# Mutating a minibinder against an L,D-TPase catalytic domain

The target was an L,D-TPase catalytic domain-containing protein from Jeotgalibacillus.

Target sequence: MTLWIDVSVPKRELTLYDASEVIKRYPIAVGKMLTPTPRGNYMIVNKEENPGGPYGDMWMGLSKPHYGIHGTDNPASIGTEASQGCIRMYNEDAVELAYTVPLGTNVYIHN

Starting binder sequence: MTAIERKARRFAREFGMPLDDARNLGEAFLQGVLGVSEEERKENFAQVARKVLPDASPEEIDRMFAWLLKHGRLTPAERAEYREARRRQ

The predicted pose of the binder on its target:
């Protein structure tokens, strides 16, 4: 099993892979034009359950300082370019993803 | 060059690893300090390190964590700046 995460910024879509196999796709929010979601290859280095506020029910910290994949208190924003640069997910999706992937899971963020 | 980048370069040189691996492990170390015990920080670090460096032994990973405790800490001013750059939303 070789789990990794693909994030398409233009599609506002996060895809969980096992090697070359698509396991699940999730709609996401990405950063605004002036606070873009950073492209690159990162990893999940931290998880925090129930961080609260704008982070909703789950926080998954990336190896890019201060950026993460997290839940939201504004589900209407999912599918849009509304964030300050983090990747927002519906709370249920963020929780599911966090319990599925281990620390060290690669996250590829691209156009 | 930031303090975090300088520390990543020192870590990479000390253990002979690619710089990107040192950056990933350095951030795992720095994020691991927030709100958790040292034992939890060590285990979280080790989990990331086993993925980043699959050939590293548990003893080598322990030496890396110990080195980071001694040399990879942020000064109080650097730590304050790190915390002030809040998590993105």
């Amino acid at each position: 099993m070789t789990l990794w995460i693909d994030v398409s910024v233009p599609k506002r879509e996060l895809t969980l892979y096992d090697a070359s196999e698509v396991i699940k796709r999730y709609p996401i929010a990405v950063g605004k034009m002036l606070t873009p979601t950073p492209r690159g290859n990162y990893m999940i280095v931290n998880k925090e359950e129930n961080p609260g506020g704008p982070y909703g029910d789950m926080w998954m910290g990336l190896s890019k300082p201060h950026y993460g994949i997290h839940g939201t208190d504004n589900p209407a924003s999912i599918g849009t370019e509304a964030s300050q640069g983090c990747i927002r997910m519906y709370n249920e999706d963020a929780v599911e993803l966090a319990y599925t992937v281990p620390l060290g899971t690669n996250v590829y963020i691209h156009n | 060059m930031t303090a975090i980048e300088r520390k990543a370069r020192r870590f990479a040189r000390e253990f002979g690893m690619p710089l990107d691996d040192a950056r990933n492990l350095g951030e795992a170390f720095l994020q691991g300090v927030l709100g958790v015990s040292e034992e939890e920080r060590k285990e979280n670090f080790a989990q990331v390190a086993r993925k980043v460096l699959p050939d590293a032994s548990p003893e080598e990973i322990d030496r890396m964590f110990a080195w980071l405790l001694k040399h990879g800490r942020l000064t109080p001013a650097e730590r304050a700046e790190y915390r002030e750059a809040r998590r993105r939303q």

All structures and outcomes here were computed from modelled interfaces, and none was measured.

## Q89R

The first mutation replaced the binder's C-terminal Gln89, which lay against the target's Pro54 and Tyr55 and formed a backbone hydrogen bond with its Gln84. With the starting design as the baseline, Q89R greatly raised predicted affinity.

Arg89 settled at a different site, packing against the target's His66 and Tyr67, hydrogen bonding to Tyr67, and pairing its backbone with Gly85 and Cys86. Nearby, the binder's Arg86 gained contact with His66, while its Arg87 and Arg88 lost contacts with Tyr55 and Tyr67, respectively. Arginine can both lie along aromatic rings and donate hydrogen bonds, which probably anchored the tail. This mutant became the reference, the best design so far and the basis for further mutations.

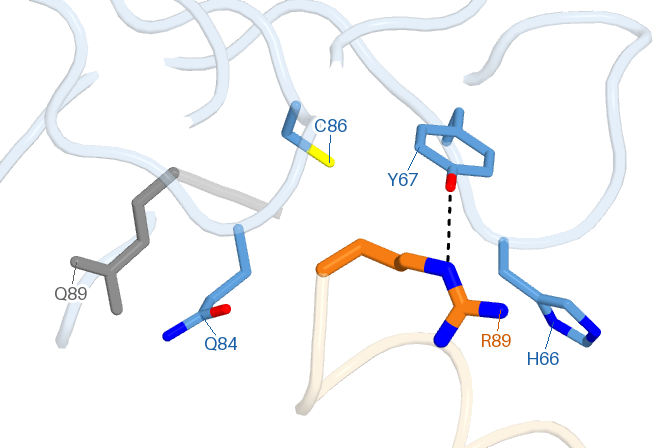
Q89R near the target's His66, Tyr67, Gln84 and Cys86, with the old binder laid onto the new pose, the old side chain gray, the new one orange and target residues blue. Dashes in these pictures mark polar contacts in a single prediction; only those that persist from model to model count as bonds in the text.

## V52F

Val52, in the binder's third helix, rested on the target's Met43. What V52F did, in essence, was sharply reduce predicted binding. The mutant could not be placed reliably on the target, so its contacts were unknown. Although both residues are hydrophobic, a phenyl ring may have been too large for a space that suited valine. The reference kept Val52.

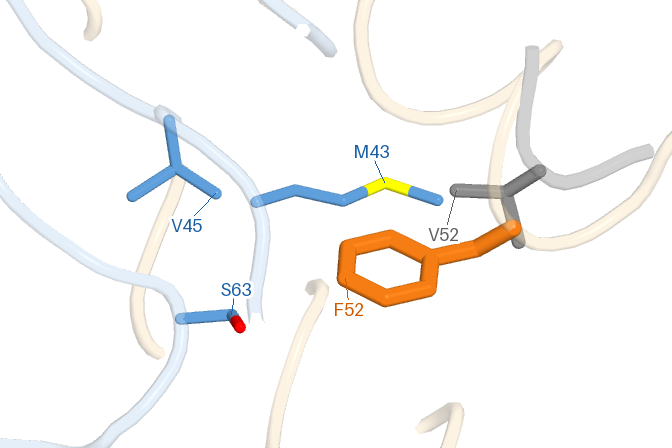
V52F beside the target's Met43, Val45 and Ser63.

## R89F

Phenylalanine next replaced the binder's Arg89, which engaged the target's His66, Tyr67, Gly85 and Cys86. In the computational screen, R89F was predicted to weaken binding considerably.

Phe89 returned to the target's Pro54, Tyr55 and Gln84, much like the original glutamine, and added a backbone hydrogen bond to the target's Arg88. The binder's own Arg88 moved onto His66 and Tyr67, while its Arg86 left His66. A ring with no polar group evidently could not hold the tail where arginine had. Arg89 was retained.

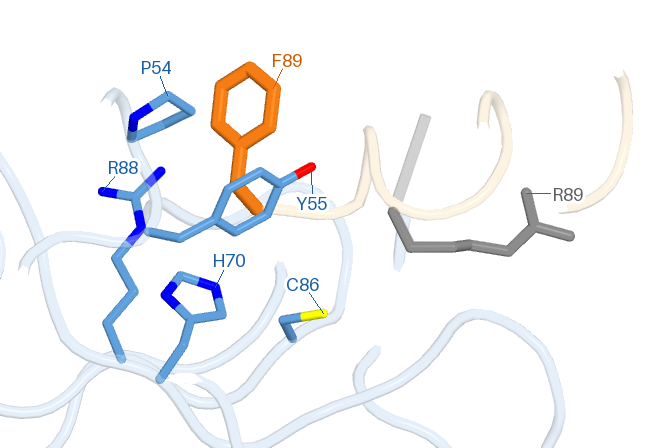
R89F with the target's Pro54, Tyr55, His70, Cys86 and Arg88, the old binder laid onto the new pose.

## R86D

Arg86, in the binder's fifth helix, formed a salt bridge with the target's Glu48 and packed against Trp59 and His66. With aspartate in its place, the binder's modelled hold on the target was much looser.

Asp86 only grazed the target's Tyr55 and His66, and the binder's Arg89 lost its hydrogen bonds to Tyr67 and Gly85. A short, negative side chain could neither pair with Glu48 nor cover the rings, and the disturbance appeared to spread along the tail. The mutation was discarded.

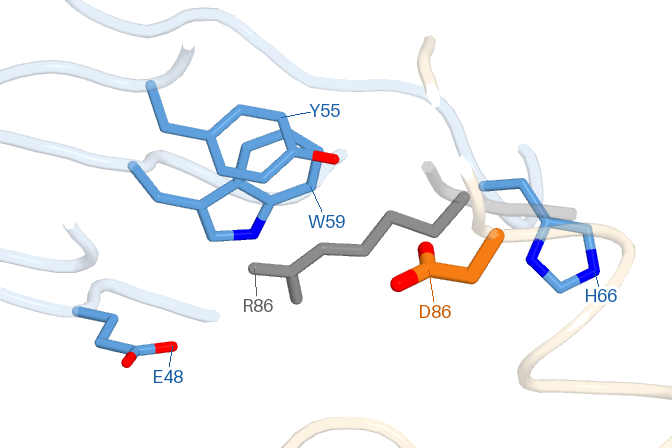
R86D among the target's Glu48, Tyr55, Trp59 and His66.

## R89I

This mutant put branched, nonpolar isoleucine in place of the binder's Arg89, which lay on the target's His66 and Tyr67. The R89I change hurt predicted binding badly.

Ile89 also fell back to the target's Pro54, Tyr55 and Gln84. The binder's Arg87 took over the Glu48 salt bridge and contacted Tyr55, while its Arg86 lost Glu48, Trp59 and His66. Glutamine, phenylalanine and isoleucine had all occupied the same alternative site, suggesting that the better arrangement needed arginine's combination of reach and polar, charged tip. The reference stood.

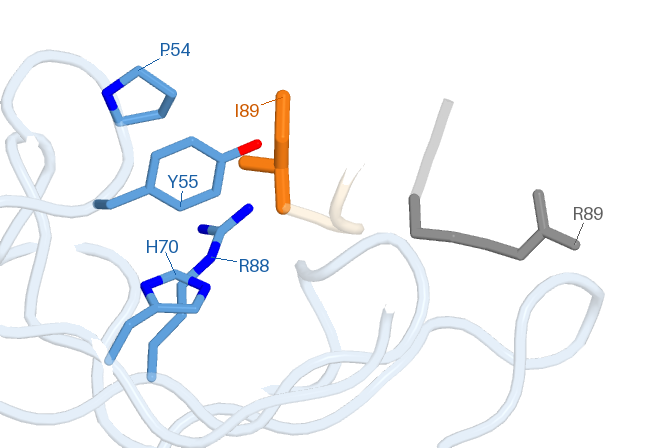
R89I with the target's Pro54, Tyr55, His70 and Arg88, the old binder laid onto the new pose.

## Y82S

Tyr82, in the binder's fifth helix, packed against the target's His66. Once Y82S was introduced, the predicted interaction weakened greatly, and no dependable binding arrangement emerged. Serine kept a hydroxyl group but gave up the ring and most of the reach, so it probably could not cover the histidine. Tyr82 stayed.

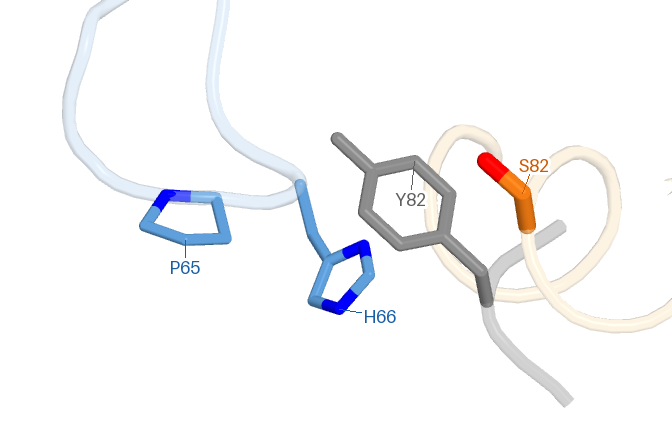
Y82S next to the target's Pro65 and His66.

## A28L

Ala28, in the binder's second helix, sat against the target's Val45. With the reference as the baseline, A28L lowered predicted affinity by a wide margin.

Leu28 still touched Val45, but its neighbours shifted. The binder's Val48 left Val45 and gained Met43 and Gly104, its Gln47 lost Leu103, and its Gln31 lost a backbone hydrogen bond to Asn46. A new backbone hydrogen bond from the binder's Tyr82 to His66 did not compensate. Alanine's small size had probably let the helices sit close to the target, and it was kept.

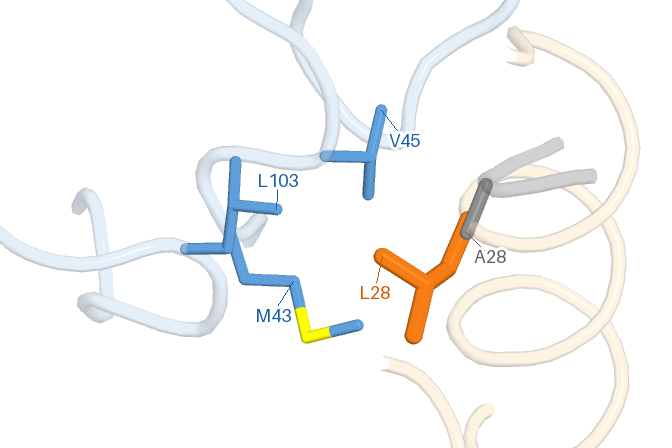
A28L facing the target's Met43, Val45 and Leu103.

## Y82F

This mutation removed only the hydroxyl from the binder's Tyr82, whose side chain lay on the target's His66. Its net effect was a steep reduction in predicted binding, with the mutant's position on the target left uncertain. The reference showed no steady hydrogen bond from that hydroxyl to the target, so the contacts did not explain the loss. Y82F was not adopted.

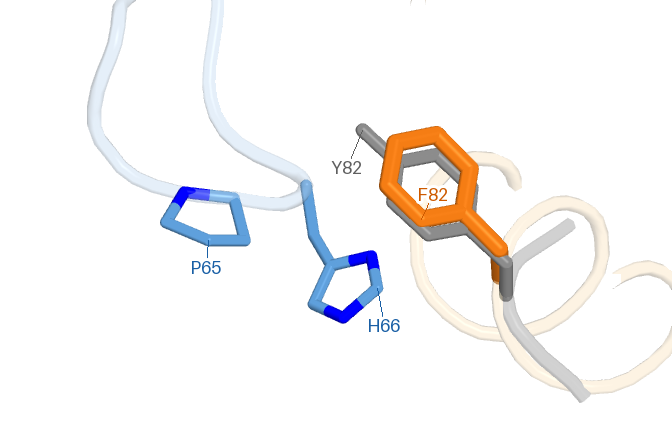
Y82F next to the target's Pro65 and His66.

## R88A

The binder's Arg88, at the end of the fifth helix, only brushed the target's Gln84. In the screen, R88A was predicted to weaken binding substantially.

Ala88 made a backbone hydrogen bond to the target's Tyr55, but the binder's Arg86 lost His66 and its Arg89 lost the backbone bond to Gly85. Arg88 may therefore have helped position its neighbours despite touching little itself. It remained in the reference.

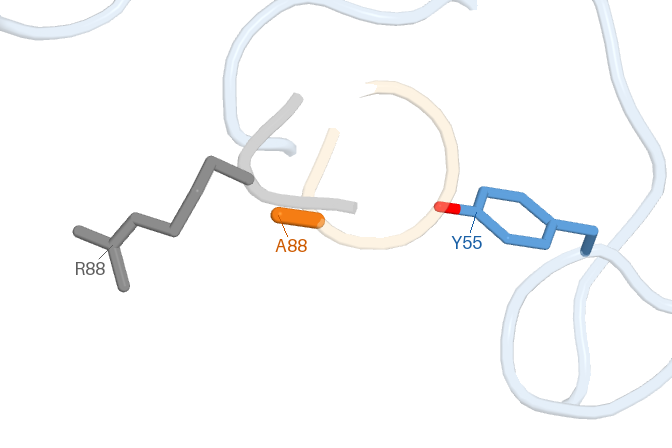
R88A near the target's Tyr55.

## Q31D

Gln31, in the binder's second helix, packed against the target's Val45, Asn46 and Gly61. It hydrogen bonded to the backbone of Leu62 and, through its own backbone, to Asn46. Changing it to aspartate left the predicted hold far looser.

Modelling gave no trustworthy complex. Aspartate is shorter than glutamine and has no side-chain hydrogen bond donor, so it may have missed Leu62 while pressing a charge against the target's strands. The reference was unchanged.

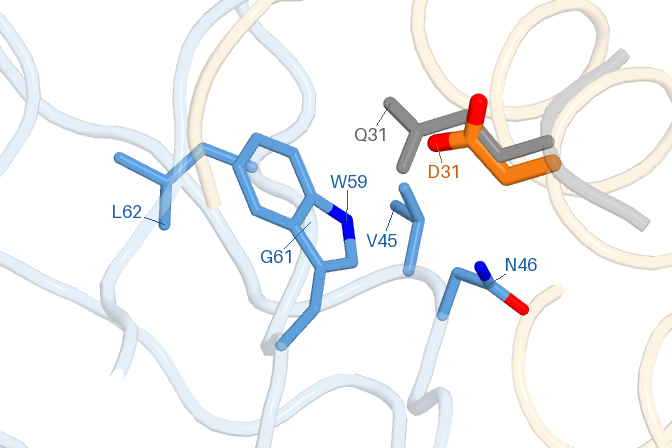
Q31D laid onto the earlier design's pose, with the target's Val45, Asn46, Trp59, Gly61 and Leu62.

## Q31F

Phenylalanine was then tried in place of the binder's Gln31, whose amide reached the backbone of the target's Leu62. The Q31F change was very damaging to predicted binding, and again the binder found no well-defined placement. A phenyl ring offers packing surface but cannot reproduce the amide's hydrogen bond, and it may also have crowded the site. The mutation was dropped.

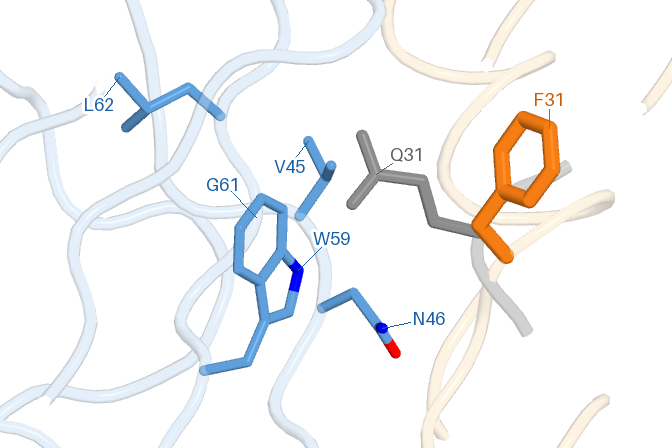
Q31F laid onto the earlier design's pose, with the target's Val45, Asn46, Trp59, Gly61 and Leu62.

## Q31Y

Tyrosine offered both a ring and a hydrogen-bonding group where the binder's Gln31 met the target's Val45, Asn46, Gly61 and Leu62. Once Q31Y was introduced, the modelled interaction weakened severely.

The docking was again unresolved. Taken together, the substitutions suggested that this site needed a slim, neutral side chain with its polar group at just the distance glutamine provides. Gln31 was preserved.

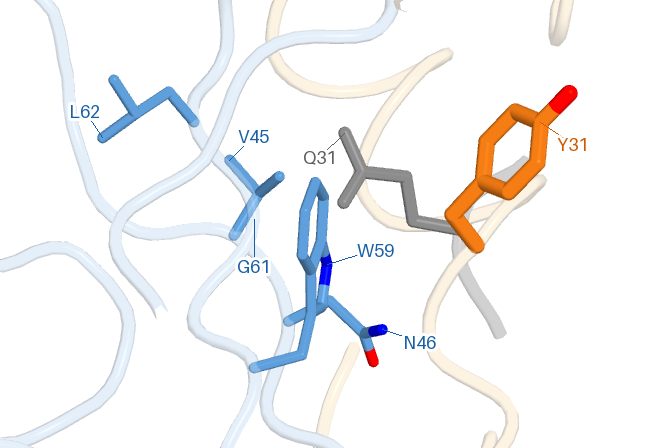
Q31Y laid onto the earlier design's pose, with the target's Val45, Asn46, Trp59, Gly61 and Leu62.

## Q47H

Gln47, in the binder's third helix, leaned on the target's Leu103. Relative to the reference, Q47H markedly lowered predicted affinity. No credible arrangement was available to show why, though a rigid imidazole ring may have fitted against the leucine less readily than a flexible glutamine. Gln47 was kept.

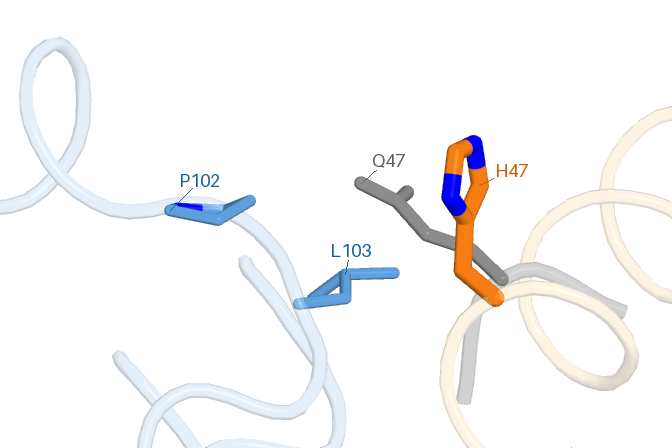
Q47H beside the target's Pro102 and Leu103.

## V33S

Val33, in the binder's second helix, made only glancing contact with the target's Asn46, Lys47 and Glu48. What V33S did was boost predicted binding, by a clear margin.

Ser33 had no lasting contact with the target, and the binder's Gln31 lost its backbone hydrogen bond to Asn46, so the contacts did not account for the gain. A small polar residue may simply have suited this polar rim better than a hydrophobic one. The Q89R/V33S mutant became the reference.

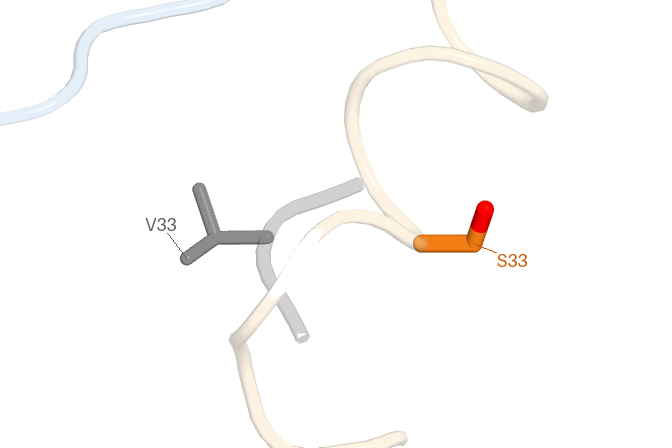
V33S with the old binder laid onto the new pose and no target residue close enough to be drawn.

## E27I

Glu27, in the binder's second helix, packed against the target's Ser63 and Pro65. In the computational screen, E27I was predicted to weaken binding greatly compared with the new reference.

Ile27 touched the same residues. The binder's Tyr82 gained a hydrogen bond to the backbone of His66, while its Ile4 lost a contact with Pro65. These small shifts explained little, although a branched hydrophobe might have fitted this loop less well than flexible, charged glutamate. Glu27 stayed.

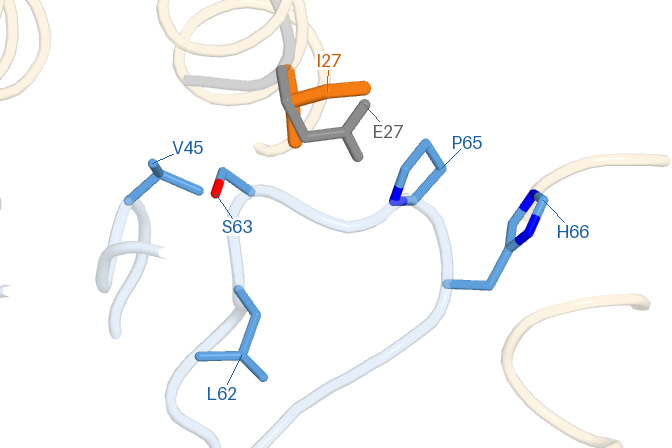
E27I with the target's Val45, Leu62, Ser63, Pro65 and His66.

## Y82F on the Q89R/V33S background

The binder's Tyr82, still resting on the target's His66, was again changed to phenylalanine, now with Ser33 present. The predicted hold on the target was much looser.

This time the complex could be interpreted. Phe82 still packed on His66, but the binder's Arg89 lost its backbone hydrogen bond to Gly85. The ring alone was apparently insufficient, and the hydroxyl may have helped indirectly to orient the C-terminal region. Tyrosine was retained.

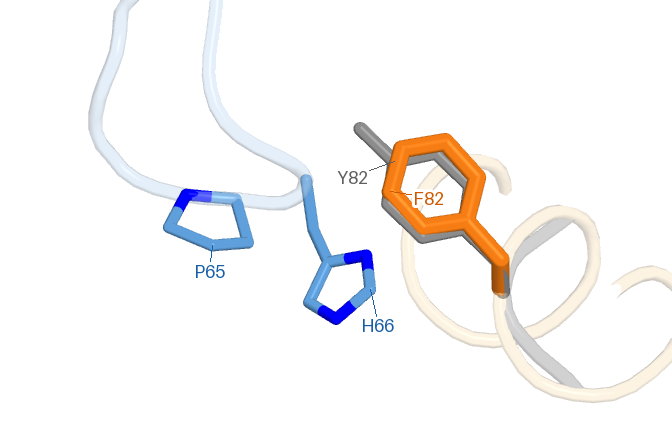
Y82F in the Ser33 background, next to the target's Pro65 and His66.

## Y82Q

Glutamine offered a polar tip without a ring in place of the binder's Tyr82, which packed on the target's His66. The Y82Q change hurt predicted binding heavily and left the binder without a convincing position. Alongside serine and phenylalanine, this suggested that neither polarity nor aromaticity was enough alone, and that tyrosine's combination mattered. The reference did not change.

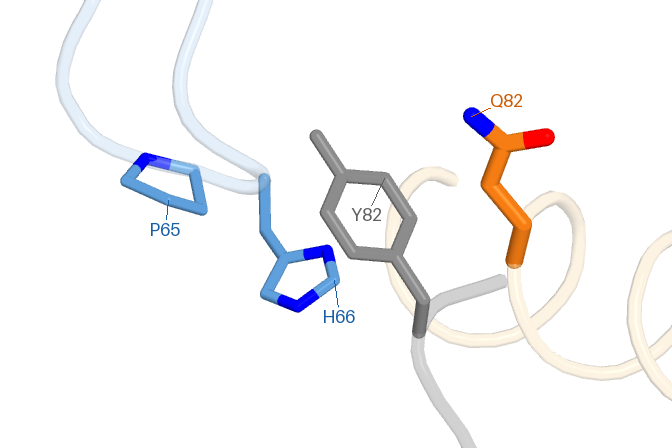
Y82Q next to the target's Pro65 and His66.

## R86N

In this reference, the binder's Arg86 paired with the target's Glu48, packed on Trp59 and His66, and made a backbone hydrogen bond to Tyr55. Once R86N was introduced, the computed interaction became far weaker.

Asn86 made only a hydrogen bond to His66. The binder's Arg89 lost its backbone bonds to Gly85 and Cys86, and its Ile4 left Pro65. Because asparagine is neutral, the earlier loss with aspartate was probably more than charge repulsion, as both lacked arginine's length and positive charge. Arg86 was kept.

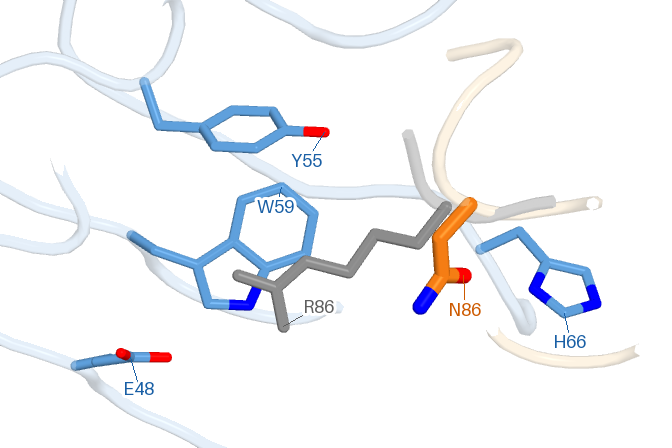
R86N among the target's Glu48, Tyr55, Trp59 and His66.

## R86F

Phenylalanine replaced the binder's Arg86, which bridged to the target's Glu48 while lying on Trp59 and His66. Against the reference, R86F lowered predicted affinity considerably.

Phe86 kept the packing on both rings and the backbone bond to Tyr55, but could form no salt bridge. The binder's Arg89 lost its hydrogen bonds to Tyr67 and Gly85, and its Ile4 lost Pro65. New contacts from the binder's Arg87 to Tyr55 and Arg89 to Cys86 did not compensate. Every replacement at position 86 had lost Glu48 and disturbed Arg89, suggesting that the salt bridge helped organize the tail. R86F was discarded.

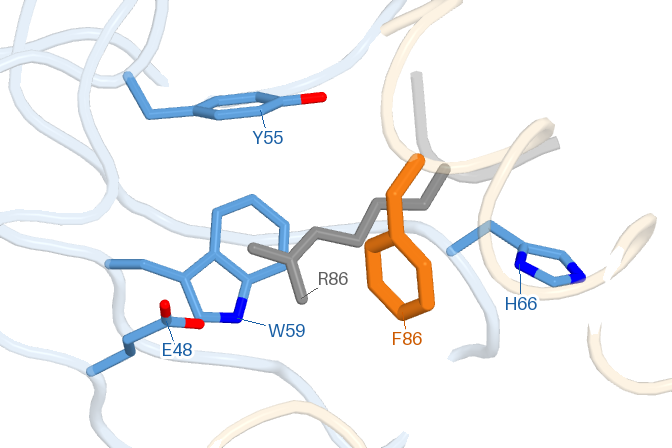
R86F among the target's Glu48, Tyr55, Trp59 and His66.

## The Q89R/V33S design

The best design overall was Q89R/V33S, which had a confidently modelled interface and was predicted to bind far better than the starting binder.

Final binder sequence: MTAIERKARRFAREFGMPLDDARNLGEAFLQGSLGVSEEERKENFAQVARKVLPDASPEEIDRMFAWLLKHGRLTPAERAEYREARRRR

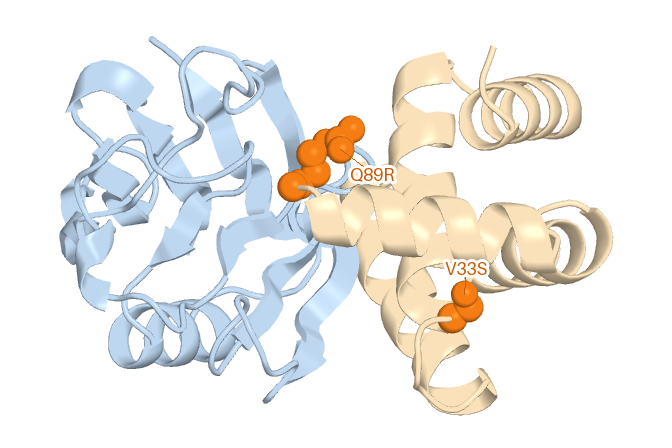
The whole final complex, with the target pale blue, the binder pale orange and the side chains changed by Q89R/V33S as orange spheres.

## What the predictions favored against this target

At the binder's C-terminal end, the predictions favored long, positive side chains able both to pack and to make polar bonds. Arg86 paired with the target's Glu48 and covered Trp59 and His66, while Arg89 engaged His66, Tyr67 and the backbone of Gly85 and Cys86. Shorter or purely hydrophobic residues fared poorly at both positions. Binder position 82 favored tyrosine against His66, with both ring and hydroxyl, and Arg88 was worth keeping despite its slight contact.

Around the target's Met43, Val45 and Leu103, the predictions favored compact or flexible binder residues: Ala28, Val52 and Gln47. Gln31 supplied a neutral amide that reached the target's Leu62 backbone, and Glu27 was preferred to isoleucine beside Ser63 and Pro65. The binder's Ile4, Asn24, Asn44, Val48, Lys51 and Ala85 also contacted the target but were not varied. At the rim, binder position 33 favored serine over valine.

The changes to avoid, according to the predictions, were added bulk at binder positions 28 and 52, rings at 31 and 47, negative charge at 31 and 86, and the loss of the polar groups at 27, 82, 86 and 89.